The target is a YciI family protein from Pseudonocardia.

Target sequence: MEFVLTIVGDDDAYRALDEETGKEMYAGHIAFMDEAKAAGVAIPYSAELAPPSTARTLGADGTVTDGPFAETKEQLGGFYVLEVGTIDEAVEWARKIPLLPSDRIEVRPAK

Starting antibody Fv, numbered sequentially along each chain: VH: QVQLQESGPGLVAPSQSLSITCTVSGFSIREESMNWVRQPPGKGLEWLGMIFSSGYTSYNSALKSRLSISKDNSKSQVFLKMNSLHTDDTARYYCARFTVTGKDYWGQGTTLTVSS VL: DIVLTQSPASLSASVGETVTITCRASGNIYRLLAWYQQKQGKSPQLLVYSASKLADGVPSRFSGSGSGTQYSLKINSLQPEDFGSYYCQHSRGSLYTFGGGTKLEIK

Predicted starting complex, target first:
Amino acid sequence: MEFVLTIVGDDDAYRALDEETGKEMYAGHIAFMDEAKAAGVAIPYSAELAPPSTARTLGADGTVTDGPFAETKEQLGGFYVLEVGTIDEAVEWARKIPLLPSDRIEVRPAK
Amino acid sequence: QVQLQESGPGLVAPSQSLSITCTVSGFSIREESMNWVRQPPGKGLEWLGMIFSSGYTSYNSALKSRLSISKDNSKSQVFLKMNSLHTDDTARYYCARFTVTGKDYWGQGTTLTVSS
Amino acid sequence: DIVLTQSPASLSASVGETVTITCRASGNIYRLLAWYQQKQGKSPQLLVYSASKLADGVPSRFSGSGSGTQYSLKINSLQPEDFGSYYCQHSRGSLYTFGGGTKLEIK
């Protein structure tokens, strides 16, 4: 069963990381994906998104505005699609993802 | 400039509830995460929880069942509520803004004594 | 949950000495570690963030280092104002955790 792990966070905080910390965080994401592969857990797709300032939002009235839909500091930053048996398993895998204190992961089943 | 000021009841009986308010000036809590930390007399710092700019909350797992953090953006206030108080909850309670840019802000803290 | 083990719990040293305080994490915290100083009766003050970055106004005799699960704070040429309590704090994830603290006392 597929679960979407949505990472929501403060892009400014992420971009303020020094080079060494940024490399450690990136290596942690690679290690997470490698650990999943070694355990037979497929990750069919994942992406790190460009800054929220690059977003455009299409409204219900057909208008397009610059910026993301959410009006909060925390914005969608990336996601993983994970193949596991249950949502509890997906949450246990999500705990392995390196996160900043401003980050959260929402785990939701795909249909 | 930036000020964080905690206010609370000072003295509360066991089994009752705590309510502490942090009043913030100098930045917008609409755009920043806010934290609660406590320190029992003569002991170390213990993080209690935080509220994100979005209103999402995160709590210390050991205390999660007794804690509630909320805020009122228009009043620039953050609230800590804790149920089922024990004498072990006697501590100085701080609100704080932690950052990744090296600029932390802490209140002076307010003392809570839990005693019959 | 990631646990921080801070050592030593207390330390006696003389003015002019160099001391090192360590913080060990039970899992990788990716340099998301801060050091705080707290003097009696005062709020904690940030010394170091991101393992090795000095906060504004912190003297250069303070330095932080480490990666992965092992971190340290070094204080060169101790001054009288450096005595007090020191705490490490990790910020991996949607939470924070403090170490148990180190009380630095004058010998």

All structures and effects here are computed, not measured, and come from comparing predicted interfaces.

The first variant combines heavy-chain Phe52→Arg and Ser54→Thr with light-chain Gly93→Leu. Phe52 rests against target Glu74, Ser102 and Arg104, Ser54 hydrogen-bonds to target Glu74, and Gly93 forms a backbone hydrogen bond with target Leu99. With these mutations, the binder's hold is predicted to loosen greatly. No reliable pose emerges, although an arginine beside target Arg104 could plausibly be repelled.

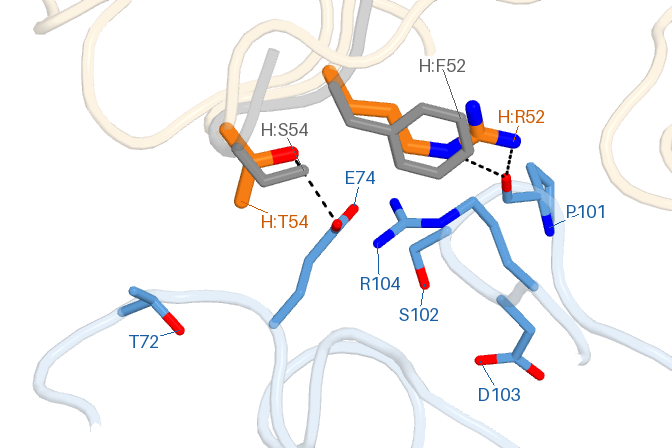
Heavy-chain Phe52→Arg and Ser54→Thr near target Glu74, Ser102 and Arg104, with old side chains gray, new ones orange and target residues blue. Throughout, dashed lines are the polar contacts of just the one model drawn; a bond that most other predictions lack is treated as absent in the text.

Again from the starting design, heavy-chain Phe52→Gln joins light-chain Tyr30→Phe and Ser91→Leu. Phe52 lies against target Glu74, Ser102 and Arg104, Tyr30 covers target Glu24, Met25, Gly28 and Pro98, and Ser91 meets target Pro101. The predicted verdict is stabilizing, and this variant becomes the current lead. Gln52 hydrogen-bonds to target Arg104 and the Ser102 backbone, Phe30 keeps most of the tyrosine's contacts, and Leu91 lies against the proline. An amide probably suits the polar patch and leucine the nonpolar ring, but their contributions cannot be separated.

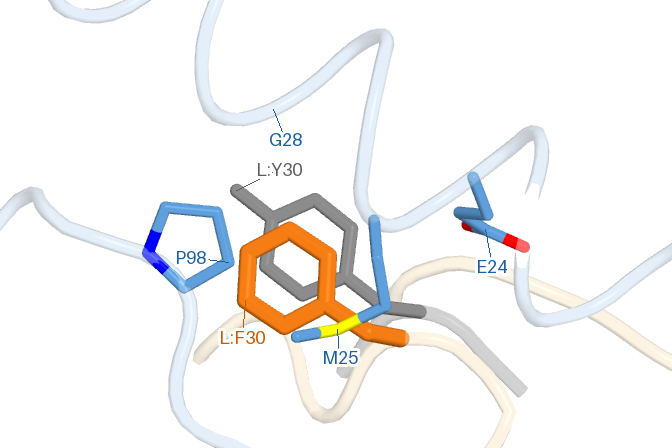
Light-chain Tyr30→Phe beside target Glu24, Met25, Gly28 and Pro98.

Heavy-chain Ser54→Tyr comes next, with light-chain Ser50→Asp and Leu91→Ile. Ser54 hydrogen-bonds to target Glu74 and Arg104, Ser50 grazes target Asp18 and Thr21, and Leu91 contacts target Pro101. In short, predicted binding is much worse. The complex cannot be placed reliably; tyrosine may crowd a small polar site, and aspartate may repel target Asp18.

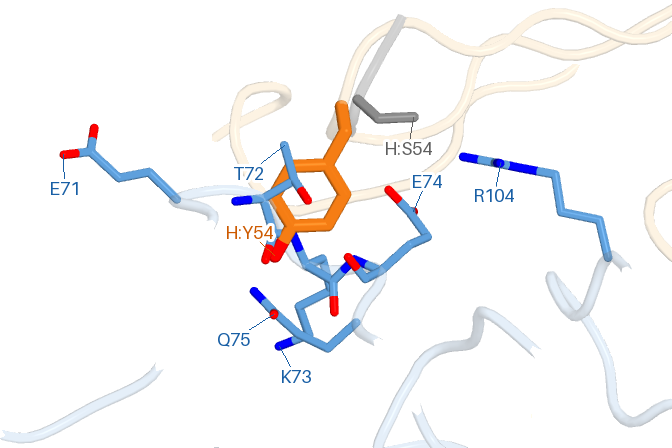
Heavy-chain Ser54→Tyr, overlaid on the earlier pose, near target Thr72, Glu74 and Arg104.

Another variant carries heavy-chain Ser53→Thr and light-chain Ser50→Asp and Gly93→Asp. Ser53 hydrogen-bonds to target Lys73 and Glu74, Ser50 lies near target Asp18, and Gly93 now pairs with the backbone of target Leu100 and Ser102. Given these mutations, the modelled grip weakens sharply. There is no dependable pose, perhaps because the new carboxylates would sit near target Asp18 and Asp103.

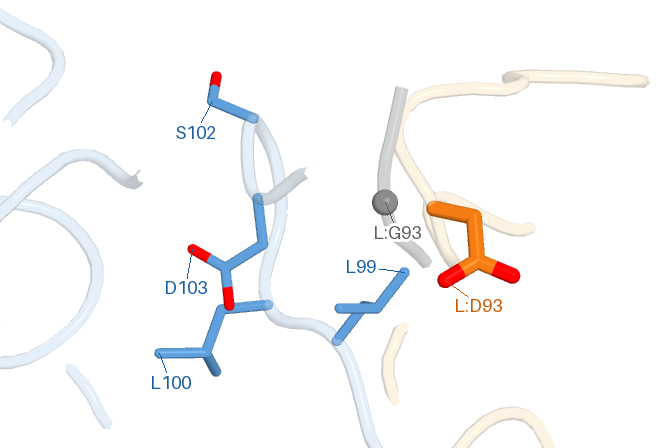
Light-chain Gly93→Asp, overlaid on the earlier pose, near target Leu99, Leu100, Ser102 and Asp103.

Light-chain Gly93→Ile, Ser94→Ala and Leu95→Ser alter three consecutive CDR-L3 residues. Gly93 bonds to the target backbone, Ser94 brushes target Asp103, and Leu95 has no lasting contact. The computed effect is strongly destabilizing. Ile93 loses the backbone bonds, and all three new residues only skim the target. A branched side chain may prevent the close approach that glycine allows.

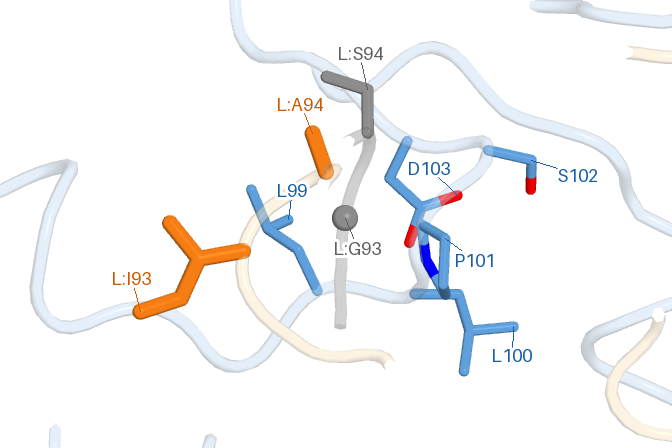
Light-chain Gly93→Ile and Ser94→Ala along target residues Leu99 to Asp103.

Heavy-chain Phe98→Glu changes a CDR-H3 residue with no consistent target contact. In a word, the prediction is worse. Glu98 reaches target Pro101, while the hydrogen bonds of CDR-H2 rearrange. A carboxylate against a nonpolar ring probably gives up water without adequate compensation, and the phenylalanine may also have supported the binder's own loops.

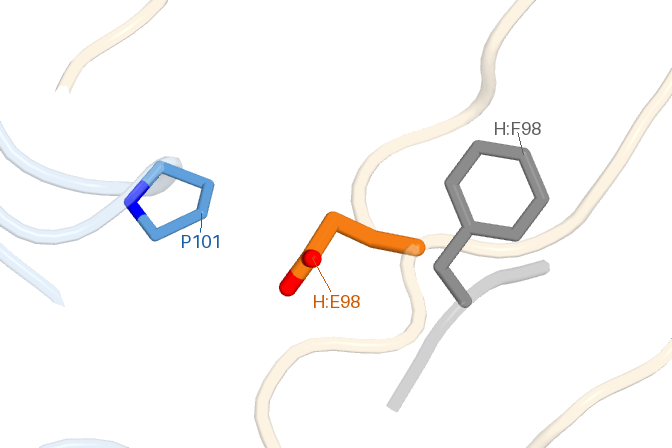
Heavy-chain Phe98→Glu beside target Pro101.

Light-chain Arg31→Phe, Leu32→Ile and Lys53→Tyr are tested together. Arg31 forms a salt bridge with target Glu20 and a hydrogen bond with Thr21, Leu32 contacts target Leu100 and Pro101, and Lys53 meets target Asp18. With all three present, the hold is expected to slacken greatly. No credible pose results. Removing two positive charges opposite an acidic surface is a likely cause.

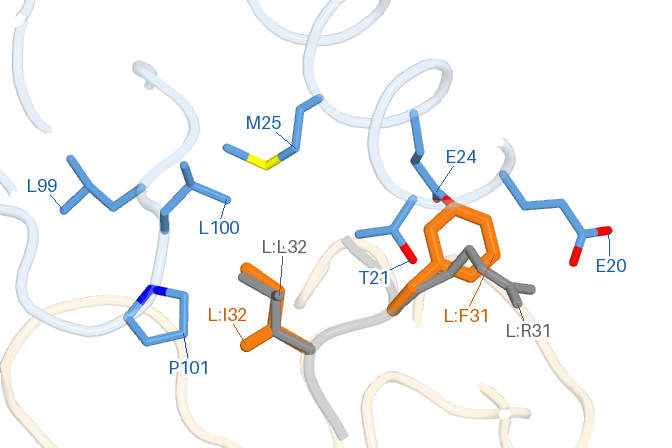
Light-chain Arg31→Phe and Leu32→Ile, overlaid on the earlier pose, near target Glu20, Thr21, Leu100 and Pro101.

Heavy-chain Ser54→Thr, Tyr56→Glu and Thr101→Glu follow. Ser54 bonds to target Glu74 and Arg104, Tyr56 lies against that arginine, and Thr101 grazes target Ala16. The predicted verdict is strongly destabilizing. Glu56 gains a salt bridge with target Arg104 and Glu101 contacts target Ala16, but Thr54 loses the serine's hydrogen bonds. One new ion pair apparently cannot repay the disrupted network.

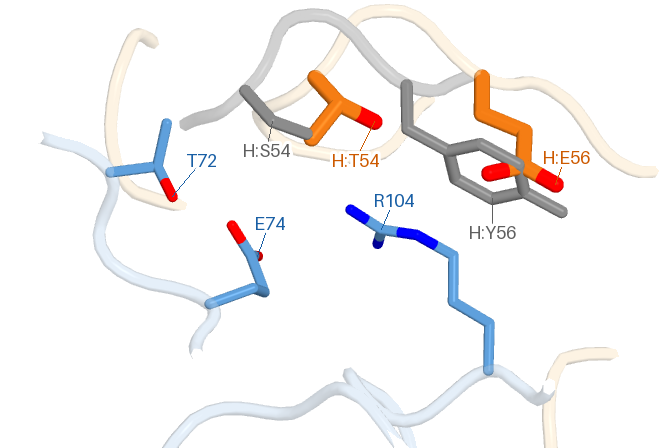
Heavy-chain Ser54→Thr and Tyr56→Glu near target Thr72, Glu74 and Arg104.

Heavy-chain Ser53→Leu, Ser54→Tyr and Tyr56→Gln all fall in CDR-H2, where the serines bond to target Glu74 and the tyrosine covers target Arg104. Put briefly, modelled binding is far worse. The pose is unresolved, possibly because two bulky residues cannot fit where the serines approach the target.

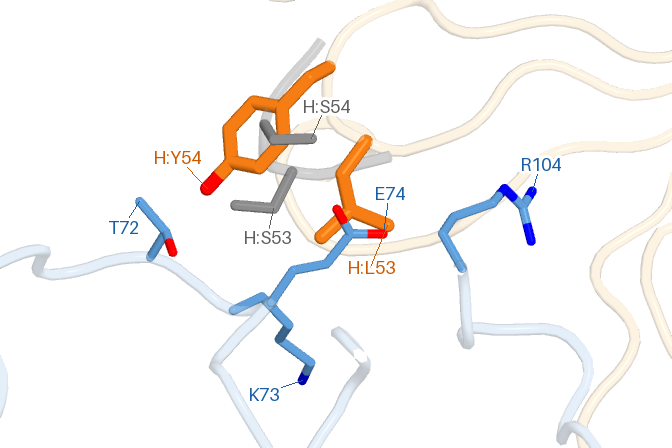
Heavy-chain Ser53→Leu and Ser54→Tyr near target Thr72, Lys73, Glu74 and Arg104.

Heavy-chain Ser53→Trp and Thr101→Trp are combined with light-chain Gly93→Tyr. Ser53 bonds to target Lys73 and Glu74, Thr101 skims target Ala16, and Gly93 pairs with the target backbone. Once these are introduced, the predicted hold loosens markedly. No trustworthy pose is found, and crowding by any of the three aromatic side chains could be responsible.

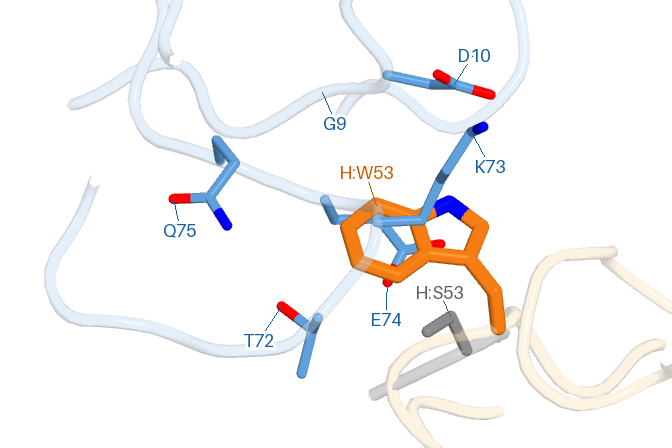
Heavy-chain Ser53→Trp, overlaid on the earlier pose, near target Thr72, Lys73 and Glu74.

Heavy-chain Glu31→Asp and Glu32→Asn accompany light-chain Ser50→Ile. Both glutamates brush target Lys73, while Ser50 lightly touches target Asp18 and Thr21. The computed effect is stabilizing, making this the current lead. Asp31 remains peripheral and Asn32 makes no steady contact. Ile50 rests against target Asp18, which also gains a salt bridge from light-chain Arg31. Better packing and one less negative charge near an acidic target may both help.

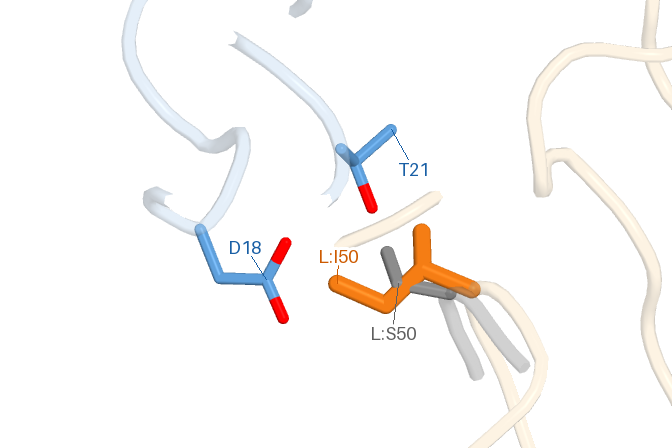
Light-chain Ser50→Ile beside target Asp18 and Thr21.

Heavy-chain Tyr56→Ser removes the ring that lies against target Arg104. In a word, predicted binding is worse. Ser56 has no persistent target contact, and heavy-chain Gln52 loses its bond to the target Ser102 backbone. The ring probably offers the arginine a broad, favorable surface that serine cannot supply.

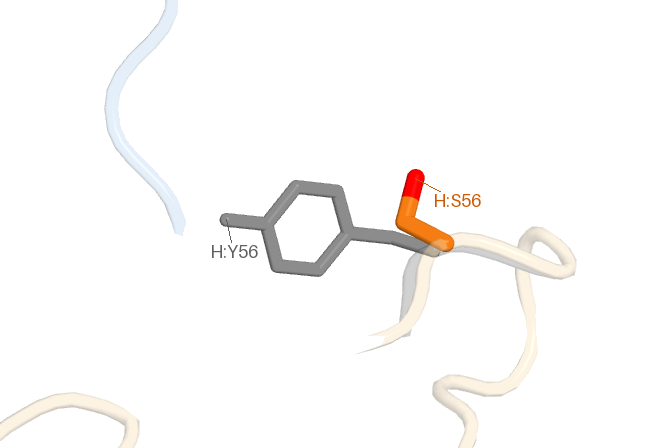
Heavy-chain Tyr56→Ser, with the old binder overlaid on the new pose and no target residue close enough to draw.

Heavy-chain Asp31→Lys and Thr101→Ile join light-chain Gly93→Ala. Asp31 and Thr101 graze target Lys73 and Ala16 respectively, and Gly93 bonds to the backbone of target Leu100 and Ser102. With this combination, the grip is expected to weaken greatly. Ile101 contacts target Ala16, and Ala93 bonds to target Leu99 instead. Even a methyl group may shift CDR-L3, although Lys31 also puts a like charge near target Lys73.

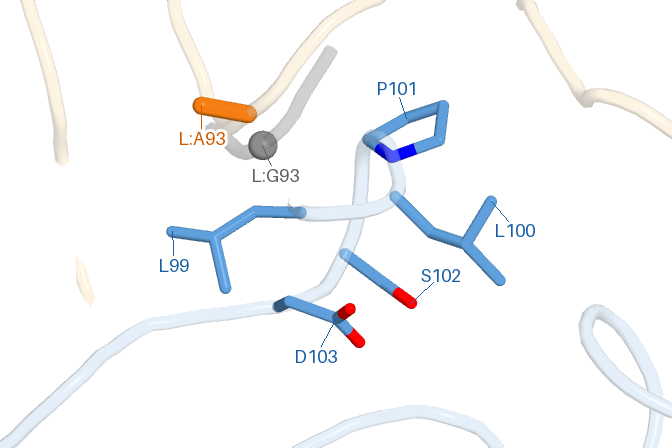
Light-chain Gly93→Ala along target residues Leu99 to Asp103.

Heavy-chain Ser54→Thr is now paired with light-chain Phe30→Leu and Gly93→Asp. Ser54 bonds to target Glu74, Phe30 covers target Glu24, Met25 and Pro98, and Gly93 pairs with the target backbone. The modelled verdict is strongly destabilizing. Leu30 keeps the same partners, but Thr54 loses the bonds to target Glu74, and Asp93 trades the glycine's pairing for a bond to target Leu99. The altered hydrogen bonds seem the likelier cause.

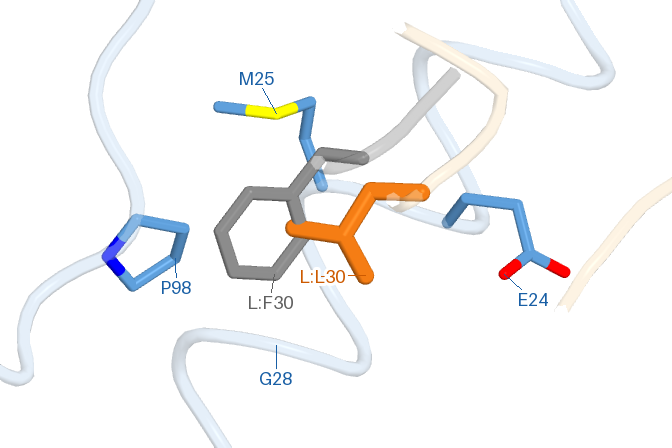
Light-chain Phe30→Leu beside target Glu24, Met25, Gly28 and Pro98.

Light-chain Phe30→Val, Arg31→Lys and Gly93→Tyr come next. Phe30 covers target Met25 and Pro98, Arg31 bridges target Asp18 and Glu20, and Gly93 bonds to target Leu100 and Ser102. In short, the prediction is much worse. Without a reliable pose, lost packing, lysine's more limited hydrogen bonding and crowding at position 93 all remain possible explanations.

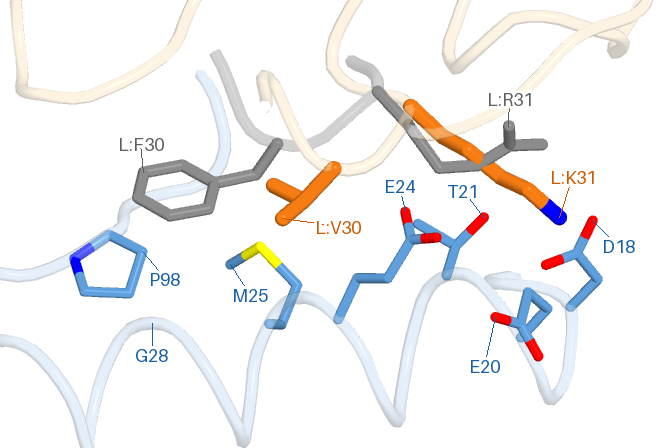
Light-chain Phe30→Val and Arg31→Lys near target Asp18, Glu20, Met25 and Pro98.

Heavy-chain Ser53→His changes only the serine that bonds to the target Lys73 backbone and to Glu74. With histidine present, the predicted hold loosens greatly. His53 bonds to and rests against target Glu74, but the Lys73 contacts disappear, and heavy-chain Ser54 leaves target Thr72. The site seems to need a small residue, consistent with the earlier threonine, leucine and tryptophan variants.

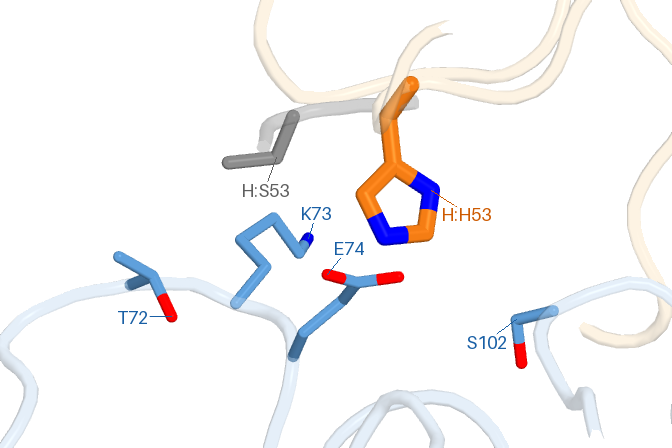
Heavy-chain Ser53→His near target Thr72, Lys73 and Glu74.

Heavy-chain Tyr56→Gln is combined with light-chain Arg31→Lys and Gly93→Arg. Tyr56 covers target Arg104, Arg31 pairs with target Asp18 and Glu20, and Gly93 bonds to the target backbone. The computed effect is strongly destabilizing. No convincing pose forms, perhaps because three separate anchors are disturbed at once.

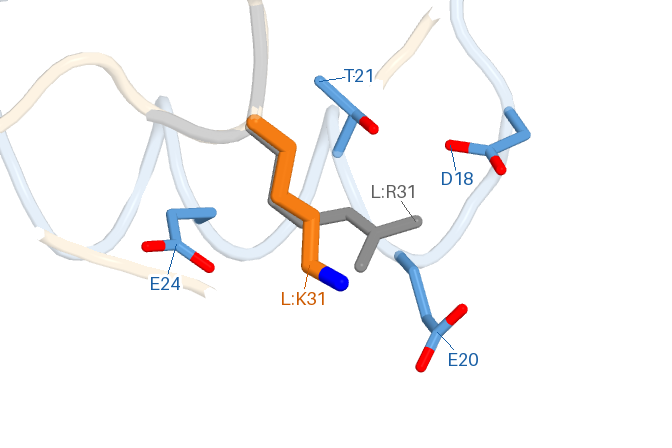
Light-chain Arg31→Lys, overlaid on the earlier pose, near target Asp18, Glu20, Thr21 and Glu24.

Light-chain Tyr96→Leu replaces a CDR-L3 residue that hydrogen-bonds to the target Ser102 backbone. In a word, predicted binding is better, and this variant becomes the current lead. Leu96 and heavy-chain Met50 now contact target Pro101, and heavy-chain Gln52 gains bonds to the backbone of target Pro101 and Asp103. The smaller nonpolar residue probably lets the proline settle between the chains, outweighing the hydrogen bonds lost.

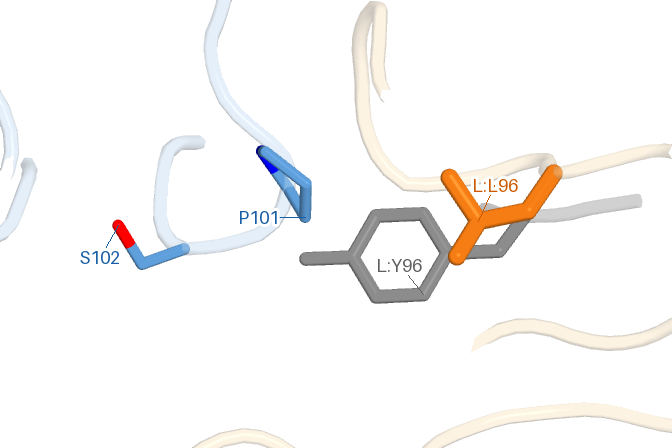
Light-chain Tyr96→Leu beside target Pro101 and Ser102.

This lead is the best design overall, with a confidently modelled interface and far better predicted binding than the start. It carries heavy-chain Glu31→Asp, Glu32→Asn and Phe52→Gln, and light-chain Tyr30→Phe, Ser50→Ile, Ser91→Leu and Tyr96→Leu.

Final sequence: VH: QVQLQESGPGLVAPSQSLSITCTVSGFSIRDNSMNWVRQPPGKGLEWLGMIQSSGYTSYNSALKSRLSISKDNSKSQVFLKMNSLHTDDTARYYCARFTVTGKDYWGQGTTLTVSS VL: DIVLTQSPASLSASVGETVTITCRASGNIFRLLAWYQQKQGKSPQLLVYIASKLADGVPSRFSGSGSGTQYSLKINSLQPEDFGSYYCQHLRGSLLTFGGGTKLEIK

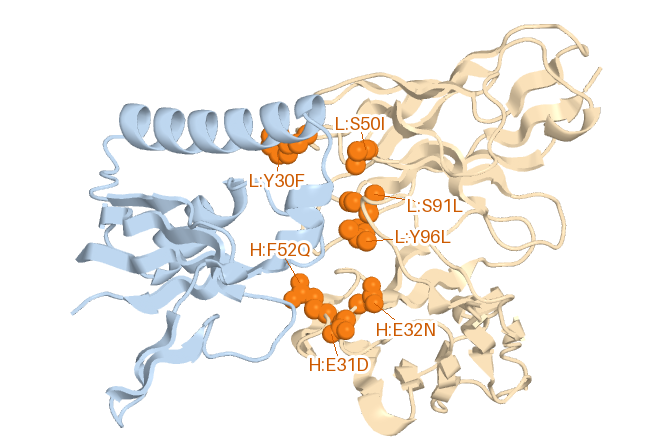
The final complex, with the target pale blue, the binder pale orange and side chains that differ from the start as orange spheres.

Against this target, the predictions favor nonpolar side chains around target Pro101, supplied by light-chain Leu91 and Leu96 and heavy-chain Met50, with heavy-chain Gln52 bonding to the adjacent target backbone. Near target Glu74 and Arg104, they favor small serines at heavy-chain 53 and 54 and an aromatic ring at 56. On the opposite side, the favored design sets light-chain Phe30 against target Met25 and Pro98, with light-chain Arg31, Ile50 and Lys53 facing the acidic patch around target Asp18 and Glu20.

The predictions argue against enlarging heavy-chain Ser53, trimming Tyr56 to serine or placing glutamate at heavy-chain 98, each tested alone. They also disfavor replacing heavy-chain Ser54, light-chain Arg31 or light-chain Gly93, and putting aspartate at light-chain 50, though those mutations were only tested alongside others. Throughout, the modelled interface favors close fit and preserved backbone contacts over added bulk or an isolated new bond.